A phenylalanine side chain stands out from a strand of the target, with valines and a threonine nearby and charged residues around them. The target is a putative carbohydrate-binding module from an Actinoplanes xinjiangensis protein annotated to glycosyl hydrolase family 98, and the binder is a nanobody. All structures and effects on binding described here are computed predictions, not laboratory measurements.

Target: MDLEPVAGAALIRVTAASVFDLPCATNTDRDRERAVRFAVPRGYGGFRSRVVSSGIRDIARLDVRGDNKTLTSVPFTPGQSEVDVSTAVAGHAVLELRITCARPGGAVTFFNAALTR

Starting nanobody: QVQLVESGGGSVQPGESLRLSCQASGRLSEFPIVAWYRQAPGKQRELVARILTGGTPLYGDSAWGRFTISRDNTRNTVYLQMTSLNVEDTAVYYCNGIRYDPSNPFGLAHYWGRGTQVTVSS

A model of the two together, with the target as the first chain:
């Protein structure tokens, strides 16, 4: 589940792809949580992404976590919304993006997710 | 000046299939998300399906087990394969594409096609 930052820029994208999902689940009540984790290289103290929700059926919460501690929480409700997520992550070795959902269905999608200096 | 053009709509009987196409006039790879929405008369527009650049699909409730979205970058086209159609599927189907806004690094630009009519009647 670990992704490597894109090297050589003033910021590092958290994935080579410009866009990725955290889904609320496929079709079961037992599958309401998804997470991805990233190593945070030294010298990077911020995380940023545009985040779009699609198909969320009830309340969902995106947590940006550092070393198992929640740093930022962002709620999503049914319907499409777009949010800028910006989180200070300095001093943490592992960044985790975790979605927790009241009902299965839908996803949040990250655009240009990046670690910043 | 990228355009999205839908095709493949028409009239069919319940139980039949249709395949909708959404063709980008530029490069489809510039659209990290392409989606199909539909709007029936008197109803709000609803998500049918969307697909990411990498091919990851997401389906709305209306598609439940009957529709498949796919992406062909060599043809600059996103498809919606619809099977087991019923009268409730009658709607105008719209292609929606989302790109990064080149003037705003955190903004997104939305592009909509003009829609294609699907009619299911016995």
């Amino acid at each position: 589940m670990d992704l490597e930052p894109v090297a050589g820029a003033a910021l590092i994208r958290v994935t080579a792809a410009s866009v990725f999902d955290l889904p609320c689940a496929t079709n079961t009540d037992r599958d309401r949580e998804r997470a991805v984790r990233f190593a945070v290289p030294r010298g990077y103290g911020g995380f940023r992404s545009r985040v779009v929700s699609s198909g969320i059926r009830d309340i969902a919460r995106l947590d940006v976590r550092g070393d198992n501690k929640t740093l930022t929480s962002v709620p999503f409700t049914p319907g499409q919304s777009e949010v800028d997520v910006s989180t200070a992550v300095a001093g943490h070795a592992v960044l985790e993006l975790r979605i927790t959902c009241a009902r299965p269905g839908g996803a949040v999608t990250f655009f240009n997710a990046a670690l910043t200096r | 000046q990228v355009q999205l053009v839908e095709s493949g709509g028409g009239s069919v009987q319940p139980g039949e299939s249709l395949r909708l196409s959404c063709q980008a006039s530029g490069r489809l790879s510039e659209f990290p998300i392409v989606a199909w929405y539909r709007q029936a008369p008197g109803k709000q527009r609803e998500l049918v399906a969307r697909i990411l650049t990498g091919g990851t699909p997401l389906y709305g409730d209306s598609a439940w087990g009957r529709f498949t979205i796919s992406r062909d970058n060599t043809r600059n086209t996103v498809y919606l394969q619809m099977t087991s159609l019923n009268v409730e599927d009658t709607a105008v189907y719209y292609c929606n594409g989302i790109r990064y806004d080149p003037s705003n690094p955190f903004g997104l630009a939305h592009y909509w096609g003009r829609g294609t009519q699907v009619t299911v009647s016995s």

Residues are numbered sequentially along each chain, not by an antibody scheme. The phenylalanine is target F111. Each variant is made from the working design, the best so far, and compared with it.

Does P32R/L108Y hurt or help predicted binding? It hurts badly. Binder P32 in CDR1 lies against target V19 and F111, and binder L108 in CDR3 against target R50 and F111. The variant cannot be placed reliably on the target. Larger, more polar side chains may fit poorly around F111, though either mutation could be responsible.

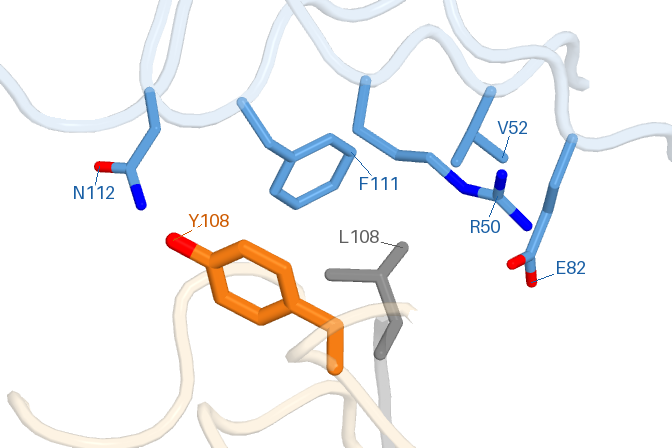
L108Y overlaid on the earlier pose near target R50, E82 and F111, with the old side chain gray, the new one orange and target residues blue. Here and below, any dashes link polar atoms that lie close in one sampled model; the text follows the consensus of the predictions, so the two can differ.

Is P32E/L108F likely to make the binder stickier? No, likely far less sticky, and no dependable pose emerges. The same positions beside target F111 now receive a negative charge and a nonpolar ring. Glutamate may be costly to bury where proline sat, or phenylalanine may be too bulky for leucine's place.

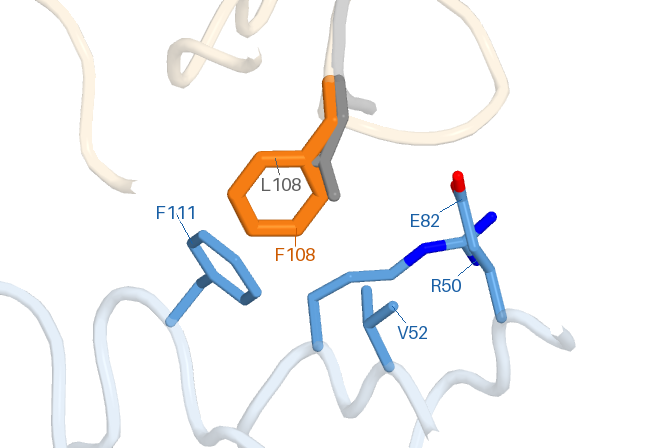
L108F overlaid on the earlier pose near target R50, V52, E82 and F111.

How should L58Q/P105E rank against the working design? Far below it in predicted binding. Binder L58 in CDR2 rests on target S54 and G106, while P105 in CDR3 only grazes target N112. The variant's placement is uncertain. Losing leucine's nonpolar cover could explain this, as could loosening a loop that proline stiffens.

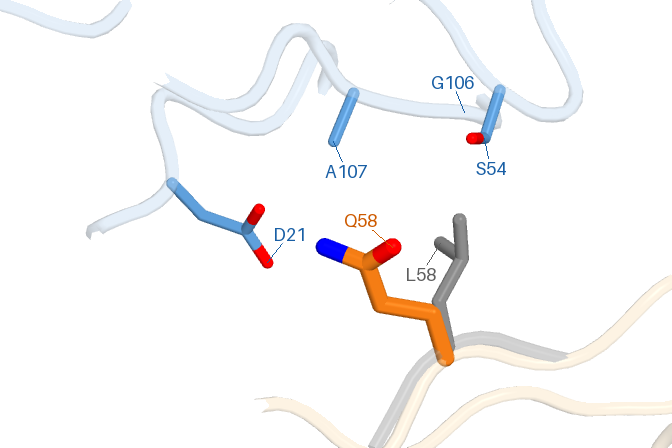
L58Q overlaid on the earlier pose near target S54, G106 and A107.

Would R50Y/Y100N be preferred for engaging the target? No, the working design is predicted to bind better. Binder R50 in CDR2 forms a salt bridge with target D21. Binder Y100 in CDR3 hydrogen-bonds to the backbone of target S18 and leans on F111 and N112. The variant, which has no trustworthy pose, gives up both the charge pair and that ring, so their costs cannot be separated.

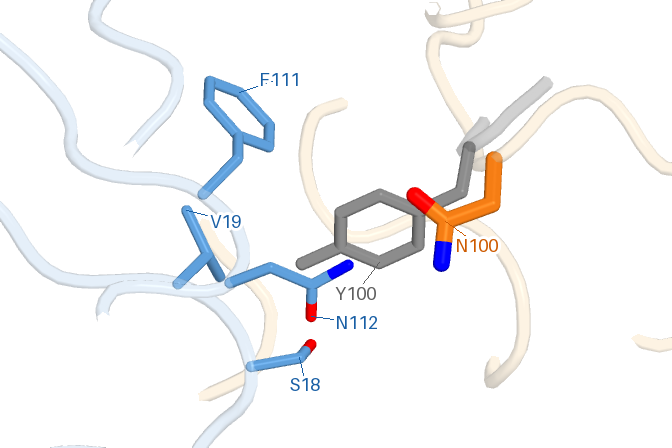
Y100N overlaid on the earlier pose near target S18, F111 and N112.

Does H110Y help or hurt? Neither: predicted binding is about the same. Binder H110 in CDR3 hydrogen-bonds to target E82. Tyrosine keeps that bond and also lies against E82, but the added contact brings no clear benefit. The starting sequence remains the working design.

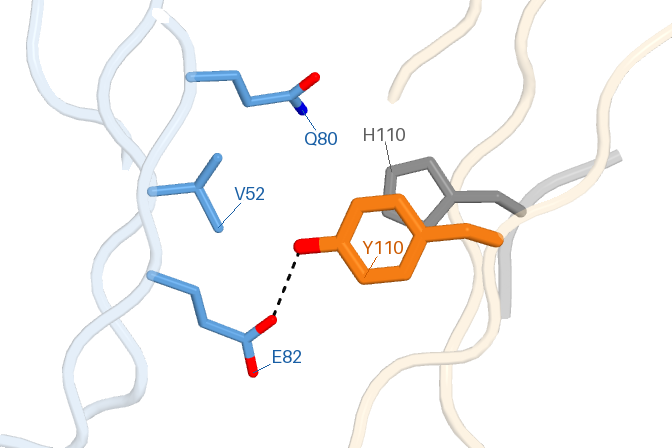
H110Y beside target V52, Q80 and E82.

Should L52F/F106Q make the binder stickier? No, it is expected to be much less sticky. Binder L52 in CDR2 just brushes target D21 and T109, and binder F106 in CDR3 rests along target R48. The model finds no convincing arrangement for the variant. A ring at 52 may crowd the interface, and glutamine at 106 lacks a broad face to lay against arginine.

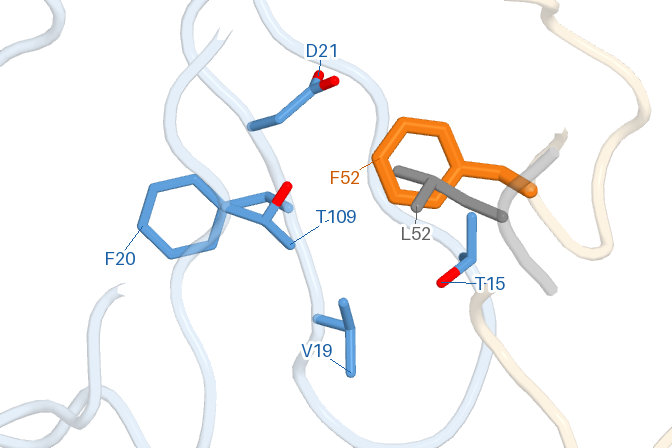
L52F near target V19, F20, D21 and T109.

Where does G55W rank? Above the working design in predicted binding. Binder G55 in CDR2 has no lasting contact, whereas tryptophan lies against target F20 and D21. Elsewhere, binder L47 meets target G55, binder L52 settles on T109, and binder R50 hydrogen-bonds to T109. Binder Y100 loses its bond to S18, and F106 leaves target R48. The new surface and the closer CDR2 fit presumably outweigh these losses, and G55W is carried forward.

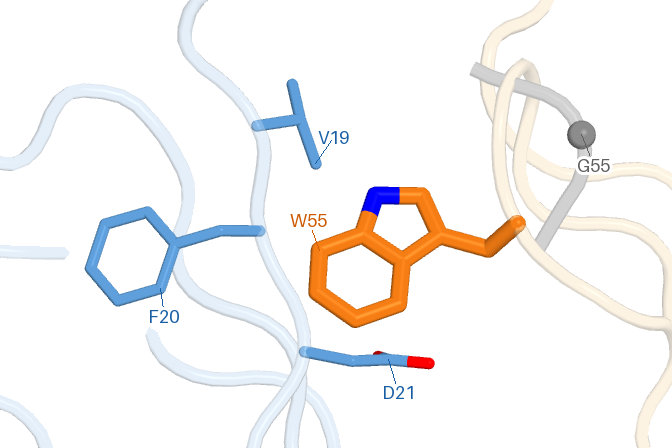
G55W beside target V19, F20 and D21.

Would R50L/F106G be the better choice? No, the working design is predicted to bind far better. Binder R50 now engages both target D21 and T109, and binder F106 touches target L11. Leucine can make neither polar interaction, and glycine has no side chain to offer L11. Either loss might explain why the variant finds no reliable pose.

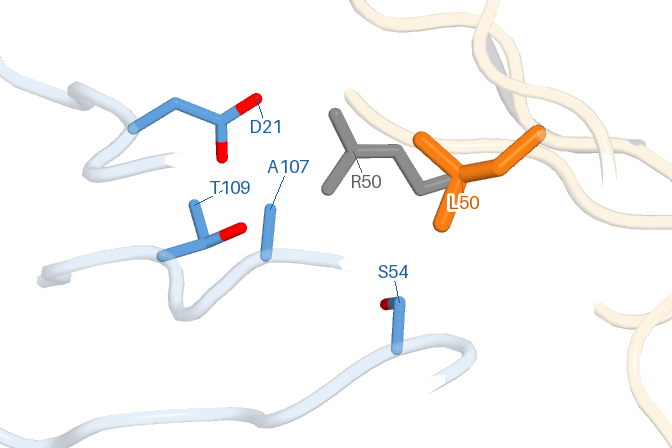
R50L overlaid on the earlier pose near target D21, S54 and T109.

Is I33Y/H110S a help or a hindrance? A help, in the prediction. Binder I33 in CDR1 contacts target T109 and F111. Tyrosine keeps the F111 contact and adds hydrogen bonds to target S54 and Q80, while serine at 110 gives up the E82 bond and only skims Q80. Binder P32 gains contact with target V19 as Y100 loses it, and binder I98 meets F111. Tyrosine's ring and hydroxyl seem suited to this boundary between nonpolar and polar surface, although its share of the gain is not isolated. Both mutations join the working design.

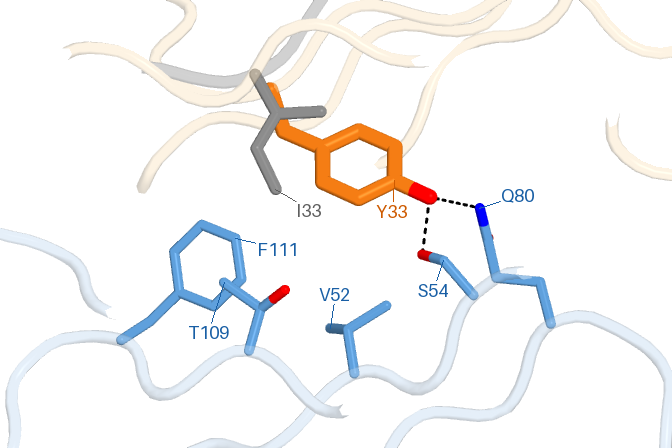
I33Y among target S54, Q80, T109 and F111.

Is L52F/L108R likely to be stickier? No, likely far less so, with no credible pose. Binder L52 by now fits against target V19, D21 and T109, and binder L108 against target R50, E82 and F111. Arginine might pair with E82, but it would also bring positive charge close to target R50. Crowding by phenylalanine at 52 is again possible.

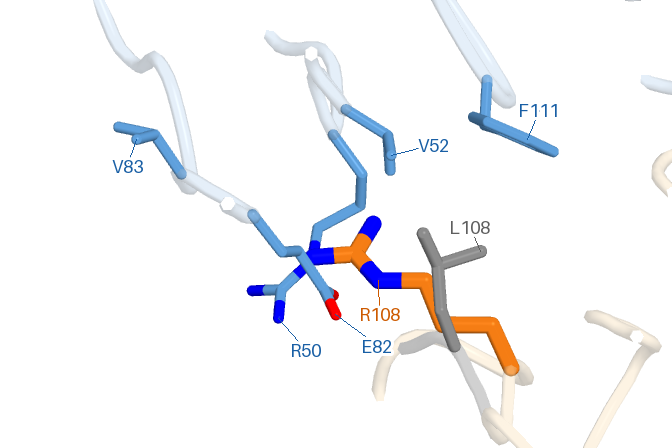
L108R overlaid on the earlier pose near target R50, E82 and F111.

How does Y33L/L52S rank against the working design? Far lower in predicted binding. Leucine at binder 33 cannot reproduce tyrosine's hydrogen bonds to target S54 and Q80, and serine at 52 offers little to cover target V19, D21 and T109. The variant's pose is unresolved, plausibly because CDR1 and CDR2 both lose contact.

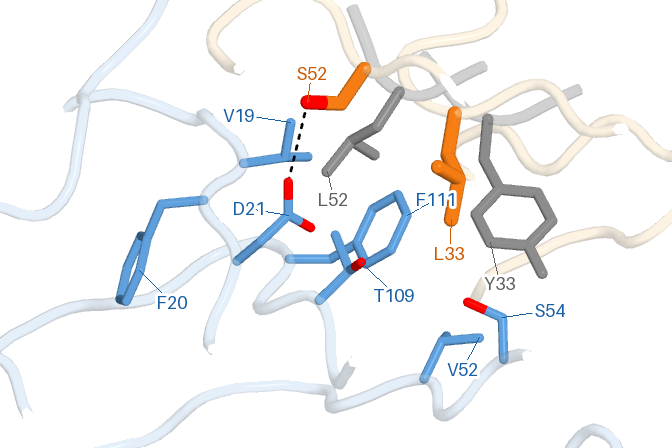
Y33L/L52S near target V19, D21, S54, T109 and F111.

Would L52I/Y100P be preferred? Yes, it is predicted to bind better. Isoleucine at binder 52 keeps leucine's contacts with target V19, D21 and T109 and also reaches F20. Binder Y100 lay against target F111 and N112, while proline only brushes N112. A better shape match at 52 or a stiffer CDR3 could account for the gain, and a ring at 100 appears dispensable. Both mutations are kept.

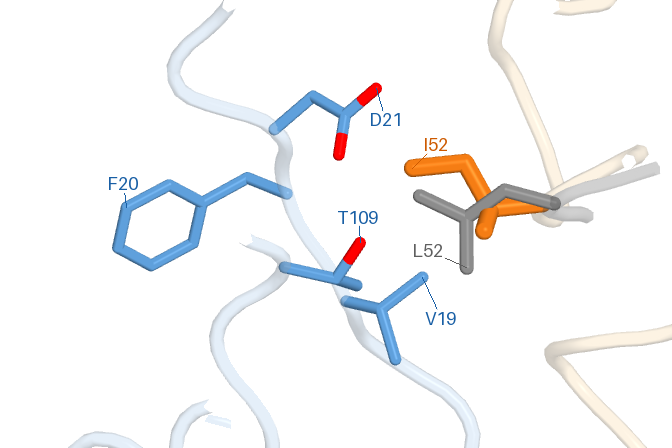
L52I against target V19, F20, D21 and T109.

Does L58Q alone help or hurt? It greatly hurts predicted binding. Binder L58 covers target G106, and with glutamine the complex has no dependable pose. Glycine leaves backbone exposed for a nonpolar side chain to lie on, and an amide is probably costly to bury there. This mutation could also have been enough to cause the earlier drop with L58Q/P105E.

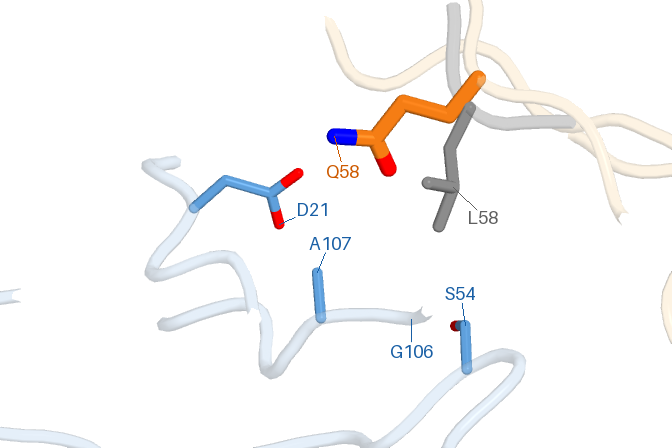
L58Q overlaid on the earlier pose near target D21, S54, G106 and A107.

Should P100E/L108V be stickier? No, likely less sticky. Where binder P100 grazed target N112, glutamate rests against it and forms a salt bridge with target R13. Valine at 108 keeps target R50 and F111 but no longer reaches E82, and binder F106 gains target L11. The new contacts do not prevent the decline, which may reflect the shorter side chain at 108 or the loss of proline's rigidity.

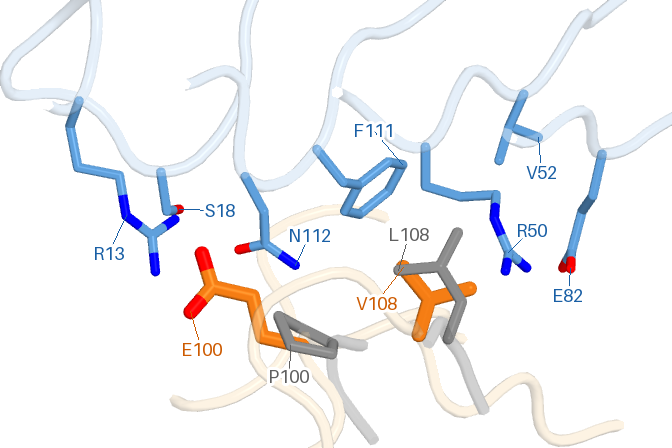
P100E/L108V near target R13, R50, E82, F111 and N112.

Where should R50N/F106M be placed? Far below the working design in predicted binding. Binder R50 bridges to target D21 and hydrogen-bonds to T109, while binder F106 lies along target R48. Asparagine is shorter and uncharged, and methionine is nonpolar but has no flat ring. The variant cannot be positioned with confidence, and either substitution may be the cause.

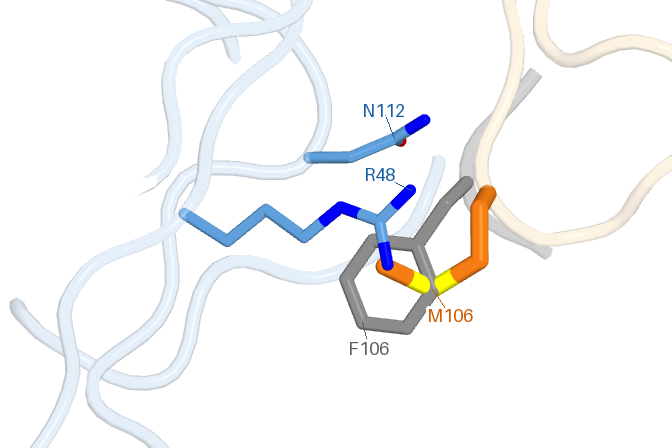
F106M overlaid on the earlier pose near target R48 and N112.

Would I52V be favored? No, neither design is predicted to bind better. Binder I52 touches target V19, F20, D21 and T109, while the smaller valine retains only T109. The contacts do not explain why this costs so little. The working design keeps isoleucine.

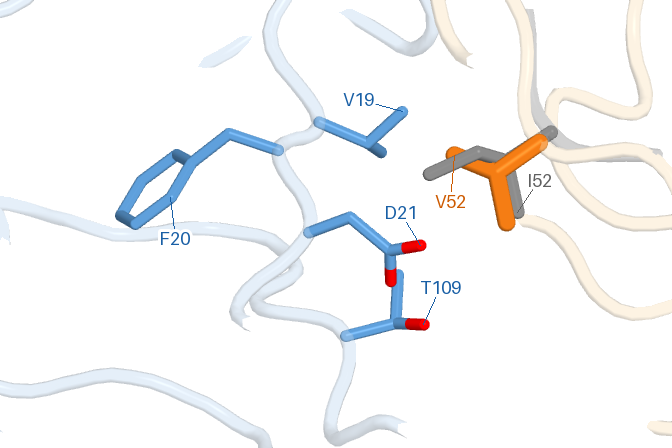
I52V near target V19, F20, D21 and T109.

Does W55G/S110N hurt or help? It helps predicted binding. Returning binder 55 to glycine removes tryptophan's contacts with target F20 and D21, while asparagine at 110 hydrogen-bonds to target Q80, which serine only skimmed. Binder F106 gains target L11, and I52 loses T109. The new bond may contribute, and I52's contact with F20 may have made the once helpful tryptophan unnecessary, but the pair does not separate these ideas. Both mutations are kept.

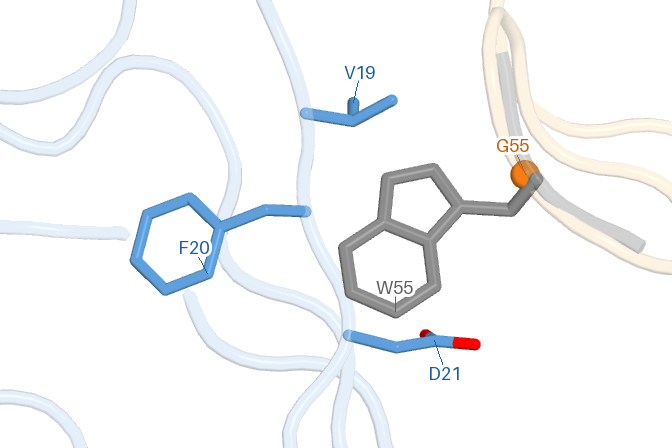
W55G beside target V19, F20 and D21.

That variant is the best overall. It differs from the start by I33Y/L52I/Y100P/H110N, is predicted to bind far better, and has a confidently modelled interface.

Final nanobody: QVQLVESGGGSVQPGESLRLSCQASGRLSEFPYVAWYRQAPGKQRELVARIITGGTPLYGDSAWGRFTISRDNTRNTVYLQMTSLNVEDTAVYYCNGIRPDPSNPFGLANYWGRGTQVTVSS

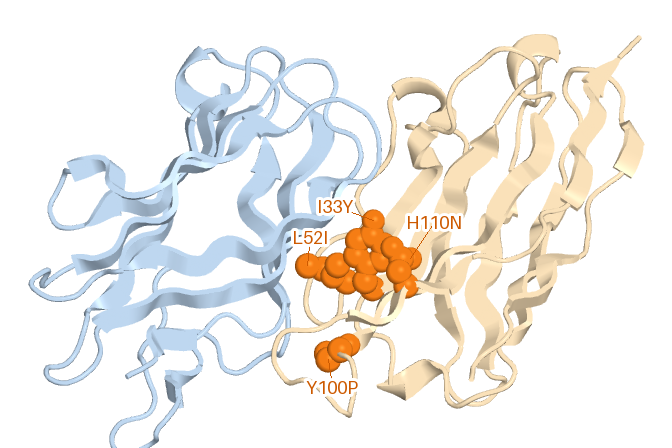
The final complex, with the target pale blue, the binder pale orange and the side chains that differ from the start as orange spheres.

The predictions favor a binder that surrounds target F111 with compact nonpolar side chains, here P32, I98 and L108, together with a tyrosine at 33 that also hydrogen-bonds to target S54 and Q80. Target Q80 suits neutral polar partners and receives further hydrogen bonds from binder Y37, N96 and N110. Charges are matched by binder R50 at target D21 and binder D61 at target R57, though D61 is never varied.

The models also favor leucine at binder 58 over target S54 and G106, a branched aliphatic residue such as isoleucine or valine at 52, and phenylalanine at 106 against target L11, R48 and A114. Proline serves at 100, and tryptophan at 55 helps in one setting but is not required.

The clearest substitution to avoid, on these predictions, is glutamine at 58, which is damaging alone. Replacing binder P32, R50, F106 or L108, or putting phenylalanine or serine at 52, accompanies a predicted loss every time, but always alongside another mutation, so those warnings are less certain.